Side-chain preferences of a nanobody against UPF0223 protein H1Z91_10450

The surface that the binder covers on UPF0223 protein H1Z91_10450, from Bacillota, consists of an N-terminal loop, the helix that follows it and the edge of a second helix. It mixes aromatic and aliphatic side chains with charges of both signs. The binder is a nanobody (VHH) of 117 residues, numbered sequentially and not by an antibody scheme.

Target sequence: MQEYQYPLDLDWTTDEMVIVMKMWEDLERANEKGINNEAFLKTYQQFKTVVKSIGEEKRLGREFEKASGYSLYRTVQQAKKNPNKNLRMNG

Starting nanobody: QLQLVESGGGLVQAGGSLRLSCTASGSADFMGWFRQGPGKEREFVAVIVTENGRTYYVDSVKGRFTISRDNAKNTLYLQMNSLKSEDTAVYYCAALRASDDRGEVYWGKGTRVTVSS

Co-folded model of the target and the binder:
């Protein structure tokens, strides 16, 4: 198990924090055990309702990738290619 | 309906330690501790991911607080060491479920921690 922390923003409400933490958890699942692509993309859409700026999304994604090795961008792109399949990145 | 019952709060001198406990009636994707100091809004302290045991802390408590979970007892703990006066707050256990539409947060009633100088 890798040791790292989820990126957090103190300006998020508790409900927003849960939504964003779910994004990080599903990104982990996609890169570890696998996850259904449709479920992953649903989580991503919810994440975008909290992290609306493309710039902020990229910043958070890079922060998480630096800590975990898991790329939000690449995982989302892979999930979009085959939305009816399960996603398991080489992690 | 998810029920959470906290215990372990009390009065402690600065530099001291307390261990908070929370027993949950069910499971959630994350379990955590939040706190509300006098005149402040409730703030995040620590969370543990139920599936893999990963933990996350607000910067102000890193190295001093340890969140853990006993799977057999479905009990969440917060070990608080090197307590400071700014840690004075009501501490809330939280169960965090990611539903289809939004995050859901279930709260305990809280346990009071007072850190005196």
């Amino acid at each position: 198990m890798q040791e790292y922390q989820y990126p957090l923003d103190l300006d998020w409400t508790t409900d927003e924090m849960v939504i964003v933490m779910k994004m990080w958890e599903d990104l982990e699942r996609a890169n570890e055990k696998g996850i259904n692509n449709e479920a992953f993309l649903k989580t991503y859409q919810q994440f975008k309702t909290v992290v609306k700026s493309i710039g902020e999304e990229k910043r958070l994604g890079r922060e998480f990738e630096k800590a975990s090795g898991y790329s939000l961008y690449r995982t989302v792109q892979q999930a979009k290619k085959n939305p009816n399949k399960n996603l398991r990145m080489n992690g | 309906q998810l029920q959470l019952v906290e215990s372990g709060g009390g009065l402690v001198q600065a530099g001291g330690s307390l261990r908070l406990s929370c027993t949950a009636s069910g499971s959630a994707d994350f379990m955590g501790w939040f706190r509300q100091g006098p005149g402040k809004e409730r703030e995040f302290v620590a969370v543990i991911v139920t599936e893999n045991g990963r933990t996350y802390y607000v910067d102000s408590v890193k190295g001093r607080f340890t969140i853990s979970r006993d799977n057999a007892k479905n009990t969440l703990y917060l070990q608080m060491n090197s307590l400071k006066s700014e840690d004075t707050a009501v501490y809330y256990c939280a169960a965090l479920r990611a539903s289809d539409d939004r995050g859901e947060v279930y709260w305990g009633k809280g346990t009071r921690v007072t850190v005196s100088s």

All structures and outcomes here are computed, not measured, with binding predicted from the score a model gives the interface. Each mutant is made from the best design so far, called the parent, and replaces it only if superior. Residues belong to the binder unless marked as the target's.

F30Y+V105L alters two residues facing the first helix: F30 lies against target M21, K22 and E25, and V105 against target T14. The mutant is inferior by the score. The model cannot place it reliably, so there are no new contacts to read. Either the added hydroxyl or the longer aliphatic chain may fit poorly.

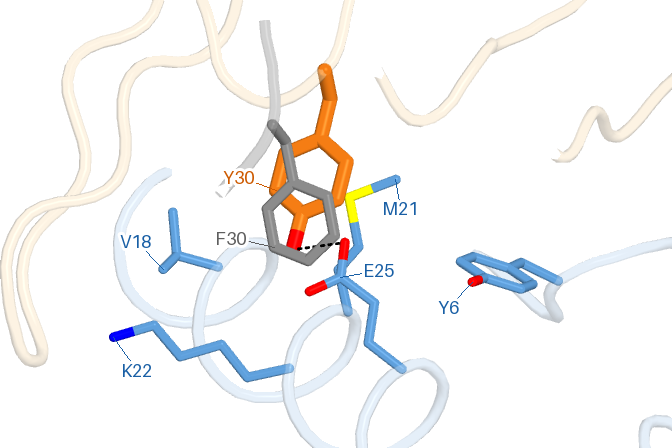
F30Y near target M21, K22 and E25, with the old side chain gray, the new one orange and target residues blue, as in all close-ups. Here and below, any dashes link polar atoms that lie close in one sampled model; only those that persist from model to model count as bonds in the text.

N52S+D100S changes two peripheral residues, N52 grazing target E28 and D100 grazing target K42 and Q46. The modelled interface improves, and this mutant becomes the parent. S52 has no stable partner, while S100 keeps the same marginal contacts. Elsewhere, Y56 trades target Y4 for L8, F44 leaves target L8, and Y57 loses its backbone hydrogen bond to target Q5. These shifts do not readily explain the gain.

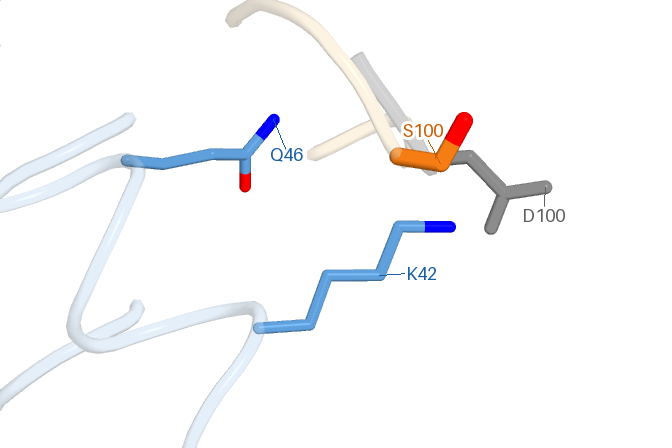
D100S beside target K42 and Q46.

In D29S+V105G, the replaced aspartate sits near the like charge of target E25, and the valine rests on target T14. The modelled interface deteriorates sharply, and no dependable pose emerges. Any relief of repulsion may be outweighed by lost packing or the flexibility of glycine, though the two mutations cannot be separated.

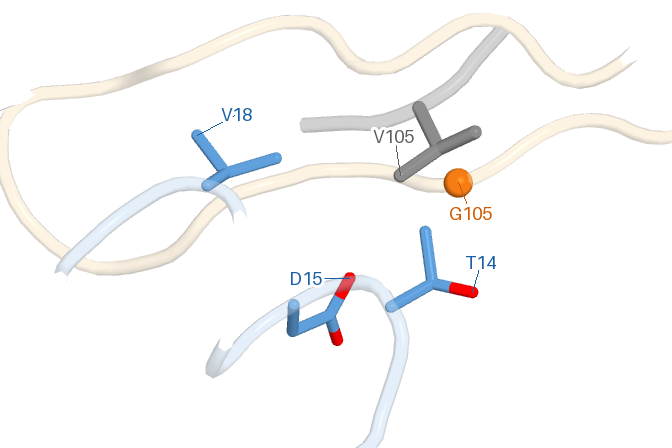
V105G with target T14, D15 and V18.

V49H replaces a valine that contacts target Y6. By the score, the mutant is far inferior. Its position on the target is uncertain, but as a single mutation it suggests that a larger, polar ring does not suit the space beside this tyrosine.

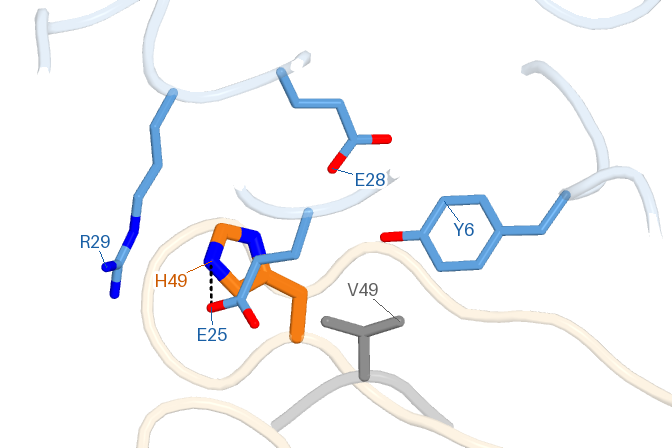
V49H among target Y6, E25, E28 and R29.

E51R+G103T reverses one charge and gives a glycine position a side chain. E51 forms salt bridges with target R29 and K33 but lies near the acidic target E25, while G103 only skims target D15, V18 and I19. This mutant is superior by the score, and both mutations are carried forward. R51 pairs with target E25 and lies against target R29 despite their shared charge. T103 hydrogen-bonds to target D15 and packs against target V18 and I19, a mixed patch suited to its hydroxyl and methyl groups. F30 also reaches target V18, and Y57 recovers its backbone bond to target Q5. Either mutation, or both, could account for the gain.

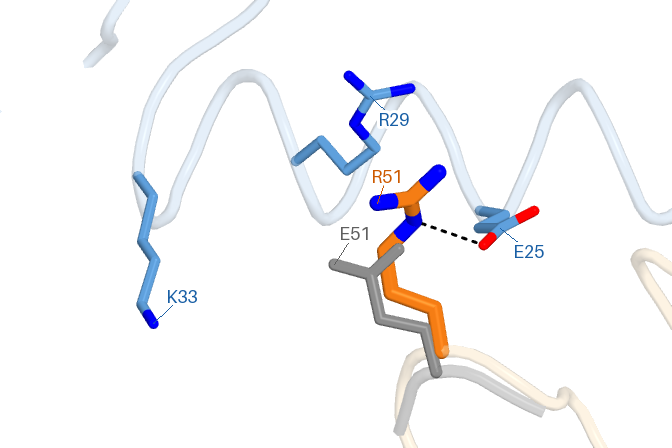
E51R with target E25, R29 and K33.

R51S+A98S exchanges the arginine paired with target E25 and an alanine resting on target K22. A large deterioration of the modelled interface follows, leaving no trustworthy pose. Serine cannot form the salt bridge at 51 and adds polarity to a small nonpolar contact at 98, so both changes are plausible causes.

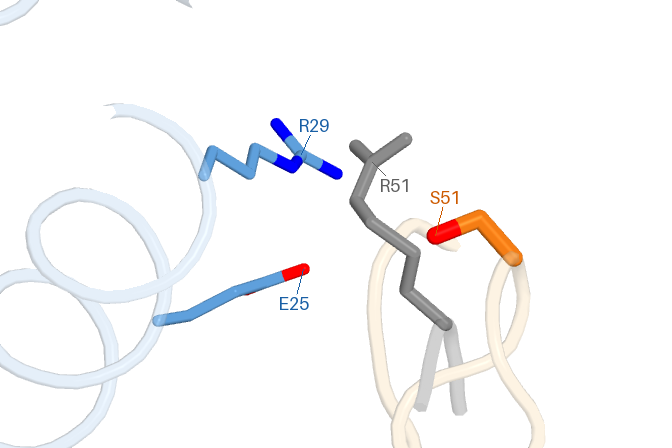
R51S beside target E25 and R29.

V49Q+L96E alters two aliphatic contacts, that of V49 with target Y6 and E25 and that of L96 with target V18. The score puts the mutant far below the parent, and the model finds no convincing placement. Polar groups are costly to remove from water without a partner, which may be the difficulty at either site.

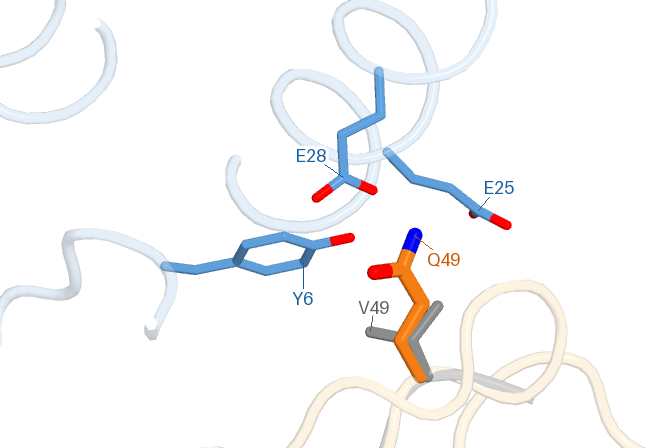
V49Q, with the mutant laid onto the parent's pose, near target Y6, E25 and E28.

R51E+L96F returns glutamate to the position that pairs with target E25 and enlarges the leucine on target V18. The modelled interface deteriorates greatly. E51 regains its salt bridges to target R29 and K33, along with its repulsive neighbor, target E25, and F96 spans target T14 and V18. F30 gains target E25, and S100 hydrogen-bonds to target T43 and the backbone of target A39, but T103 loses target D15 and I19. The charge reversal may be responsible, or the larger ring may disturb the loop carrying T103.

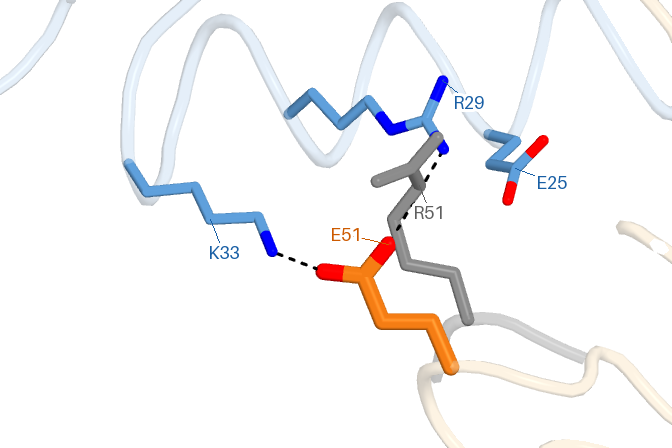
R51E with target E25, R29 and K33.

F30W+V47Y enlarges two residues that meet at target M21, with F30 also covering target V18 and K22. The result is far inferior by the score. No reliable complex is predicted, perhaps because two bulkier aromatic groups crowd the same stretch of helix.

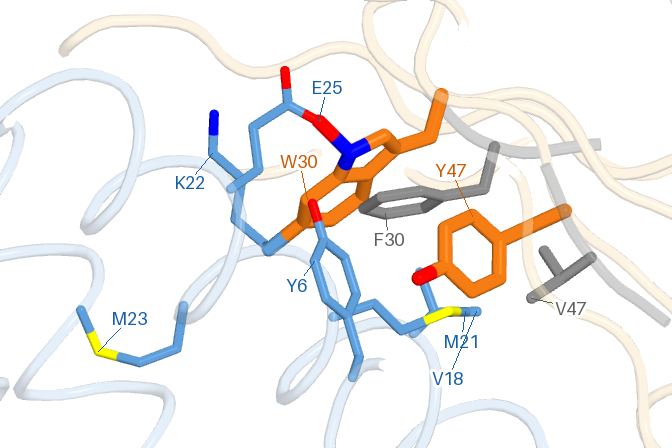
F30W+V47Y around target V18, M21, K22 and E25.

R54L replaces an arginine that lies on target Y4, hydrogen-bonds to it and forms salt bridges with target E28 and E32. Here the modelled interface deteriorates steeply. Leucine retains the packing on target Y4 but none of the polar bonds. Y57 loses its backbone bond to target Q5, F30 shifts from target V18 to E25, and V58 meets target L10. Hydrophobic contact alone seems a poor substitute for a long cationic chain that reaches both the loop and the helix.

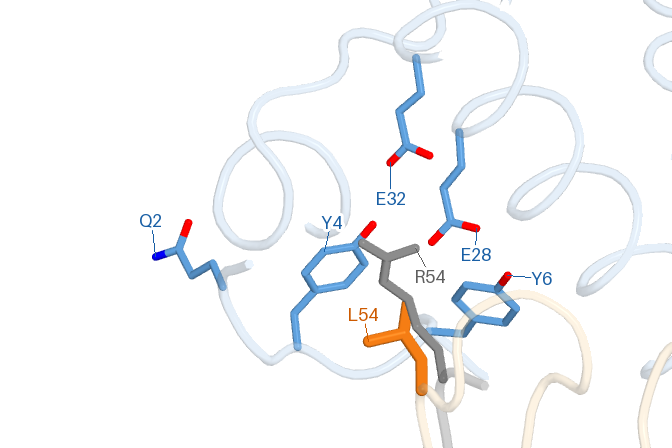
R54L with target Y4, Y6, E28 and E32.

Y56T shortens a tyrosine lying against target Q5 and L8. The mutant is far superior by the score and becomes the parent. Threonine keeps both contacts and adds a hydrogen bond to the backbone of target Y6. Around it, F44 gains target L8, R54 gains target Y6 and V58 gains target L10. A hydroxyl on a short side chain probably lets the target's N-terminal loop settle closer while holding its main chain.

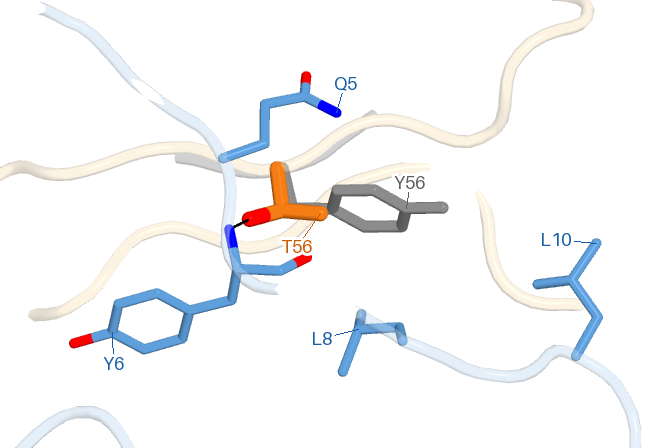
Y56T beside target Q5, Y6, L8 and L10.

R54I+T56Y changes two residues along that loop. R54 now lies on target Y4 and Y6 and pairs with target E28, while T56 touches target Q5 and L8 and bonds to the backbone of target Y6. The modelled interface deteriorates severely. I54 scarcely reaches target Y4 and E28, and Y56 touches target Q5 and Y6 without the hydrogen bond. R51 picks up target E28, but F44 loses target L8 and Y57 its bond to target Q5. Given the single mutants at these positions, both changes probably contribute.

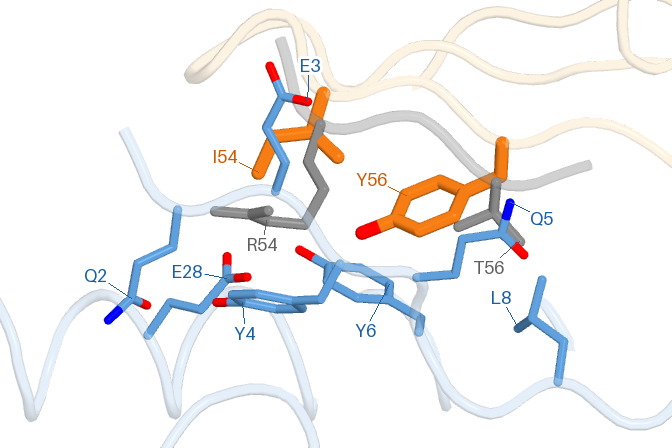
R54I+T56Y with target Y4, Q5, Y6, L8 and E28.

T56H+L96W puts rings in place of the threonine bonded to target Y6 and the leucine on target V18. By the score it is greatly inferior. H56 contacts target Q5, Y6 and L8 but lacks the backbone bond, and W96 covers target T14 and V18. Among other shifts, Y57 and V58 lose their holds on target Q5 and L10. Added bulk may keep the loop from seating, although neither mutation is tested alone.

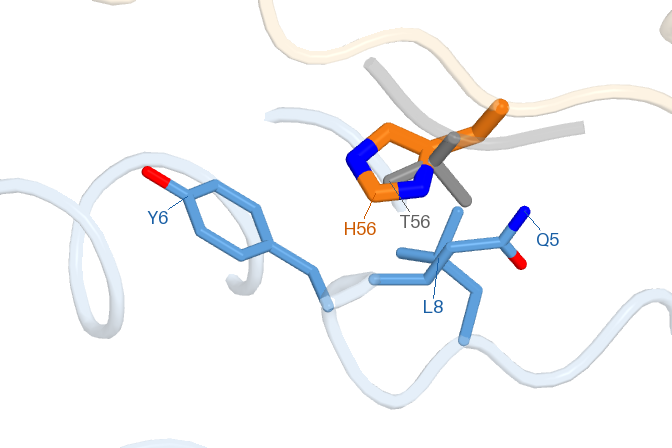
T56H beside target Q5, Y6 and L8.

T55L replaces a threonine that only brushes target Y4 and Q5. The modelled interface is essentially unchanged, and the parent is retained. Leucine makes the same glancing contacts, suggesting that this side chain contributes little even though both of its neighbors are engaged.

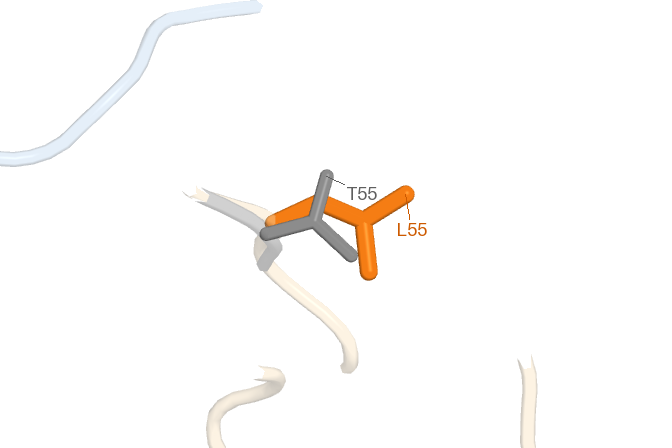
T55L, with no target residue near enough to be drawn.

R54W+L96N substitutes the arginine spanning target Y4, Y6 and E28 and the leucine covering target V18. This pair proves far inferior by the score, with no well-defined pose. Tryptophan cannot supply the salt bridge and asparagine is a poor partner for valine, so either loss could matter.

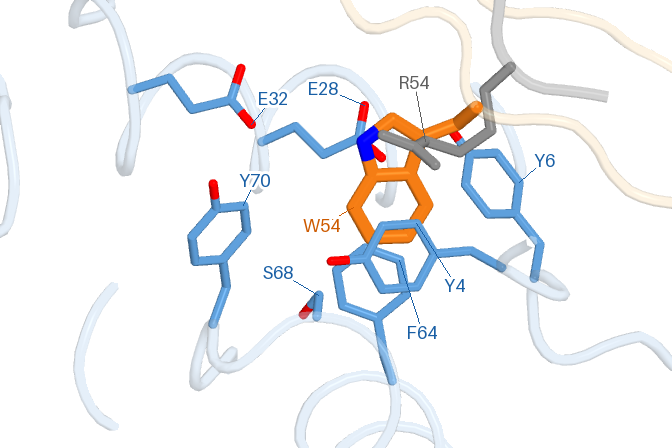
R54W amid target Y4, Y6, E28, E32 and neighboring residues.

R54H+T56A alters the arginine paired with target E28 and the threonine bonded to the backbone of target Y6. The deterioration of the modelled interface is large. H54 still lies on target Y4 and Y6, but offers target E28 a hydrogen bond in place of a salt bridge, and A56 keeps only target L8. Small size alone may not suffice at 56, though the change at 54 confounds that reading.

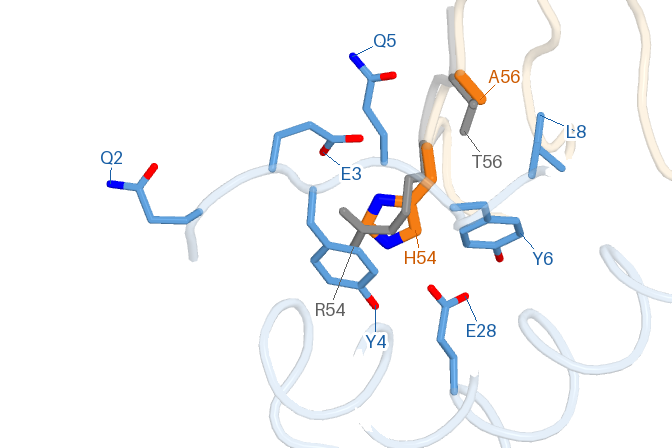
R54H+T56A with target Y4, Q5, Y6, L8 and E28.

F30I swaps the ring over target V18, M21 and K22 for a branched aliphatic chain. The mutant falls far short of the parent by the score. I30 keeps target M21 and K22 but misses target V18. Other contacts rearrange: F34, R42 and L96 gain partners on the first helix, while F44 loses target L10 and S100 loses target K42. The flat, longer phenyl ring apparently provides a fit that hydrophobicity alone does not.

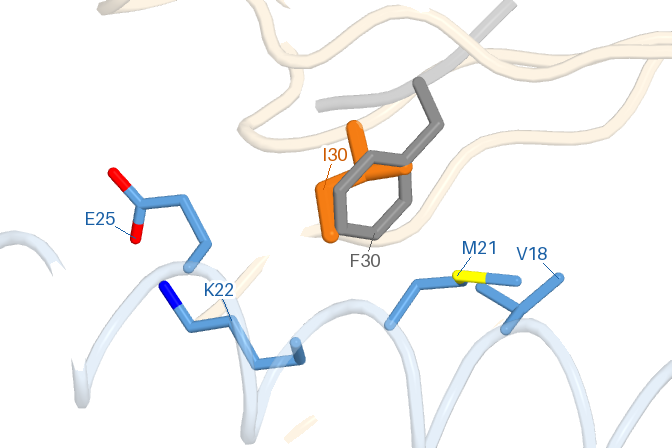
F30I over target V18, M21, K22 and E25.

R51N+R54V removes the arginines that pair with target E25 and E28, respectively. The modelled interface deteriorates. N51 hardly reaches target E25, and V54 retains only the packing on target Y4 and Y6. The lost salt bridges are the likely cause, but the contacts do not explain why the decline is milder than in other mutants that replace R54.

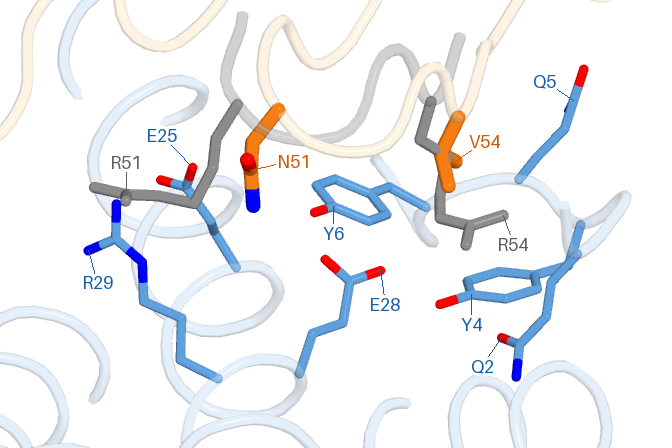
R51N+R54V with target Y4, Y6, E25, E28 and R29.

V49L+T55L lengthens the valine against target Y6 and E25 and replaces the threonine that grazes target Y4 and Q5. It is far inferior by the score and cannot be placed with confidence. Since T55L alone is neutral in the same parent, V49L is the probable cause, suggesting a site too tight even for a slightly larger nonpolar chain.

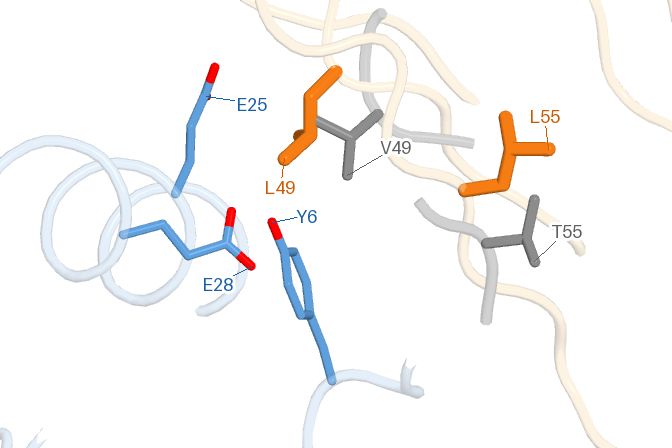
V49L+T55L near target Y6, E25 and E28.

The best design of the series is the parent established by Y56T, which carries E51R+N52S+Y56T+D100S+G103T relative to the start. It is far superior to the starting nanobody by the score, and its interface is predicted with confidence.

Final nanobody: QLQLVESGGGLVQAGGSLRLSCTASGSADFMGWFRQGPGKEREFVAVIVTRSGRTTYVDSVKGRFTISRDNAKNTLYLQMNSLKSEDTAVYYCAALRASSDRTEVYWGKGTRVTVSS

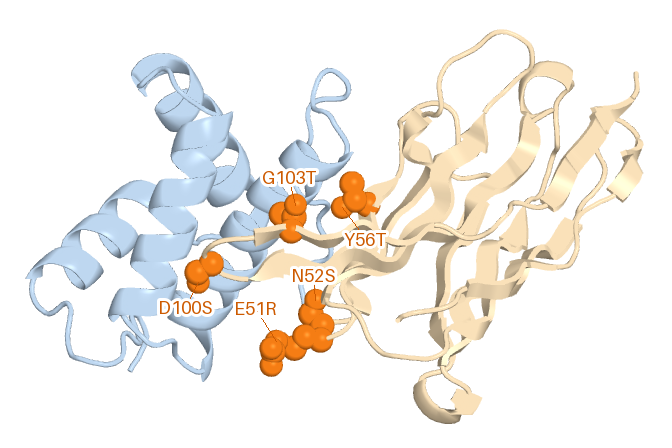
The whole final complex, with the target pale blue, the binder pale orange and side chains that differ from the start as orange spheres.

The predictions favor a binder that holds the target's N-terminal loop and first helix together. On the loop, the clearest preference is for threonine at 56, whose hydroxyl reaches the backbone of target Y6. It is supported by the backbone bond from Y57 to target Q5 and by nonpolar F44 and V58 around target L8 and L10. Arginine is favored at 54, where it spans target Y4, Y6 and E28. Arginine at 51, opposite target E25, and threonine at 103, beside target D15, V18 and I19, are favored as a pair whose individual shares are unresolved.

Along the helix, the predictions favor closely fitted nonpolar side chains: phenylalanine at 30, valine at 49 and, on the weaker evidence of double mutants, V47, L96, A98 and V105. Position 55 tolerates leucine, and serines at 52 and 100 help jointly for no evident reason. The changes to avoid, because they accompany weaker predicted binding, are larger residues at 49, rings at 56, loss of either interface arginine, replacement of F30, and aromatic or polar substitutes for L96.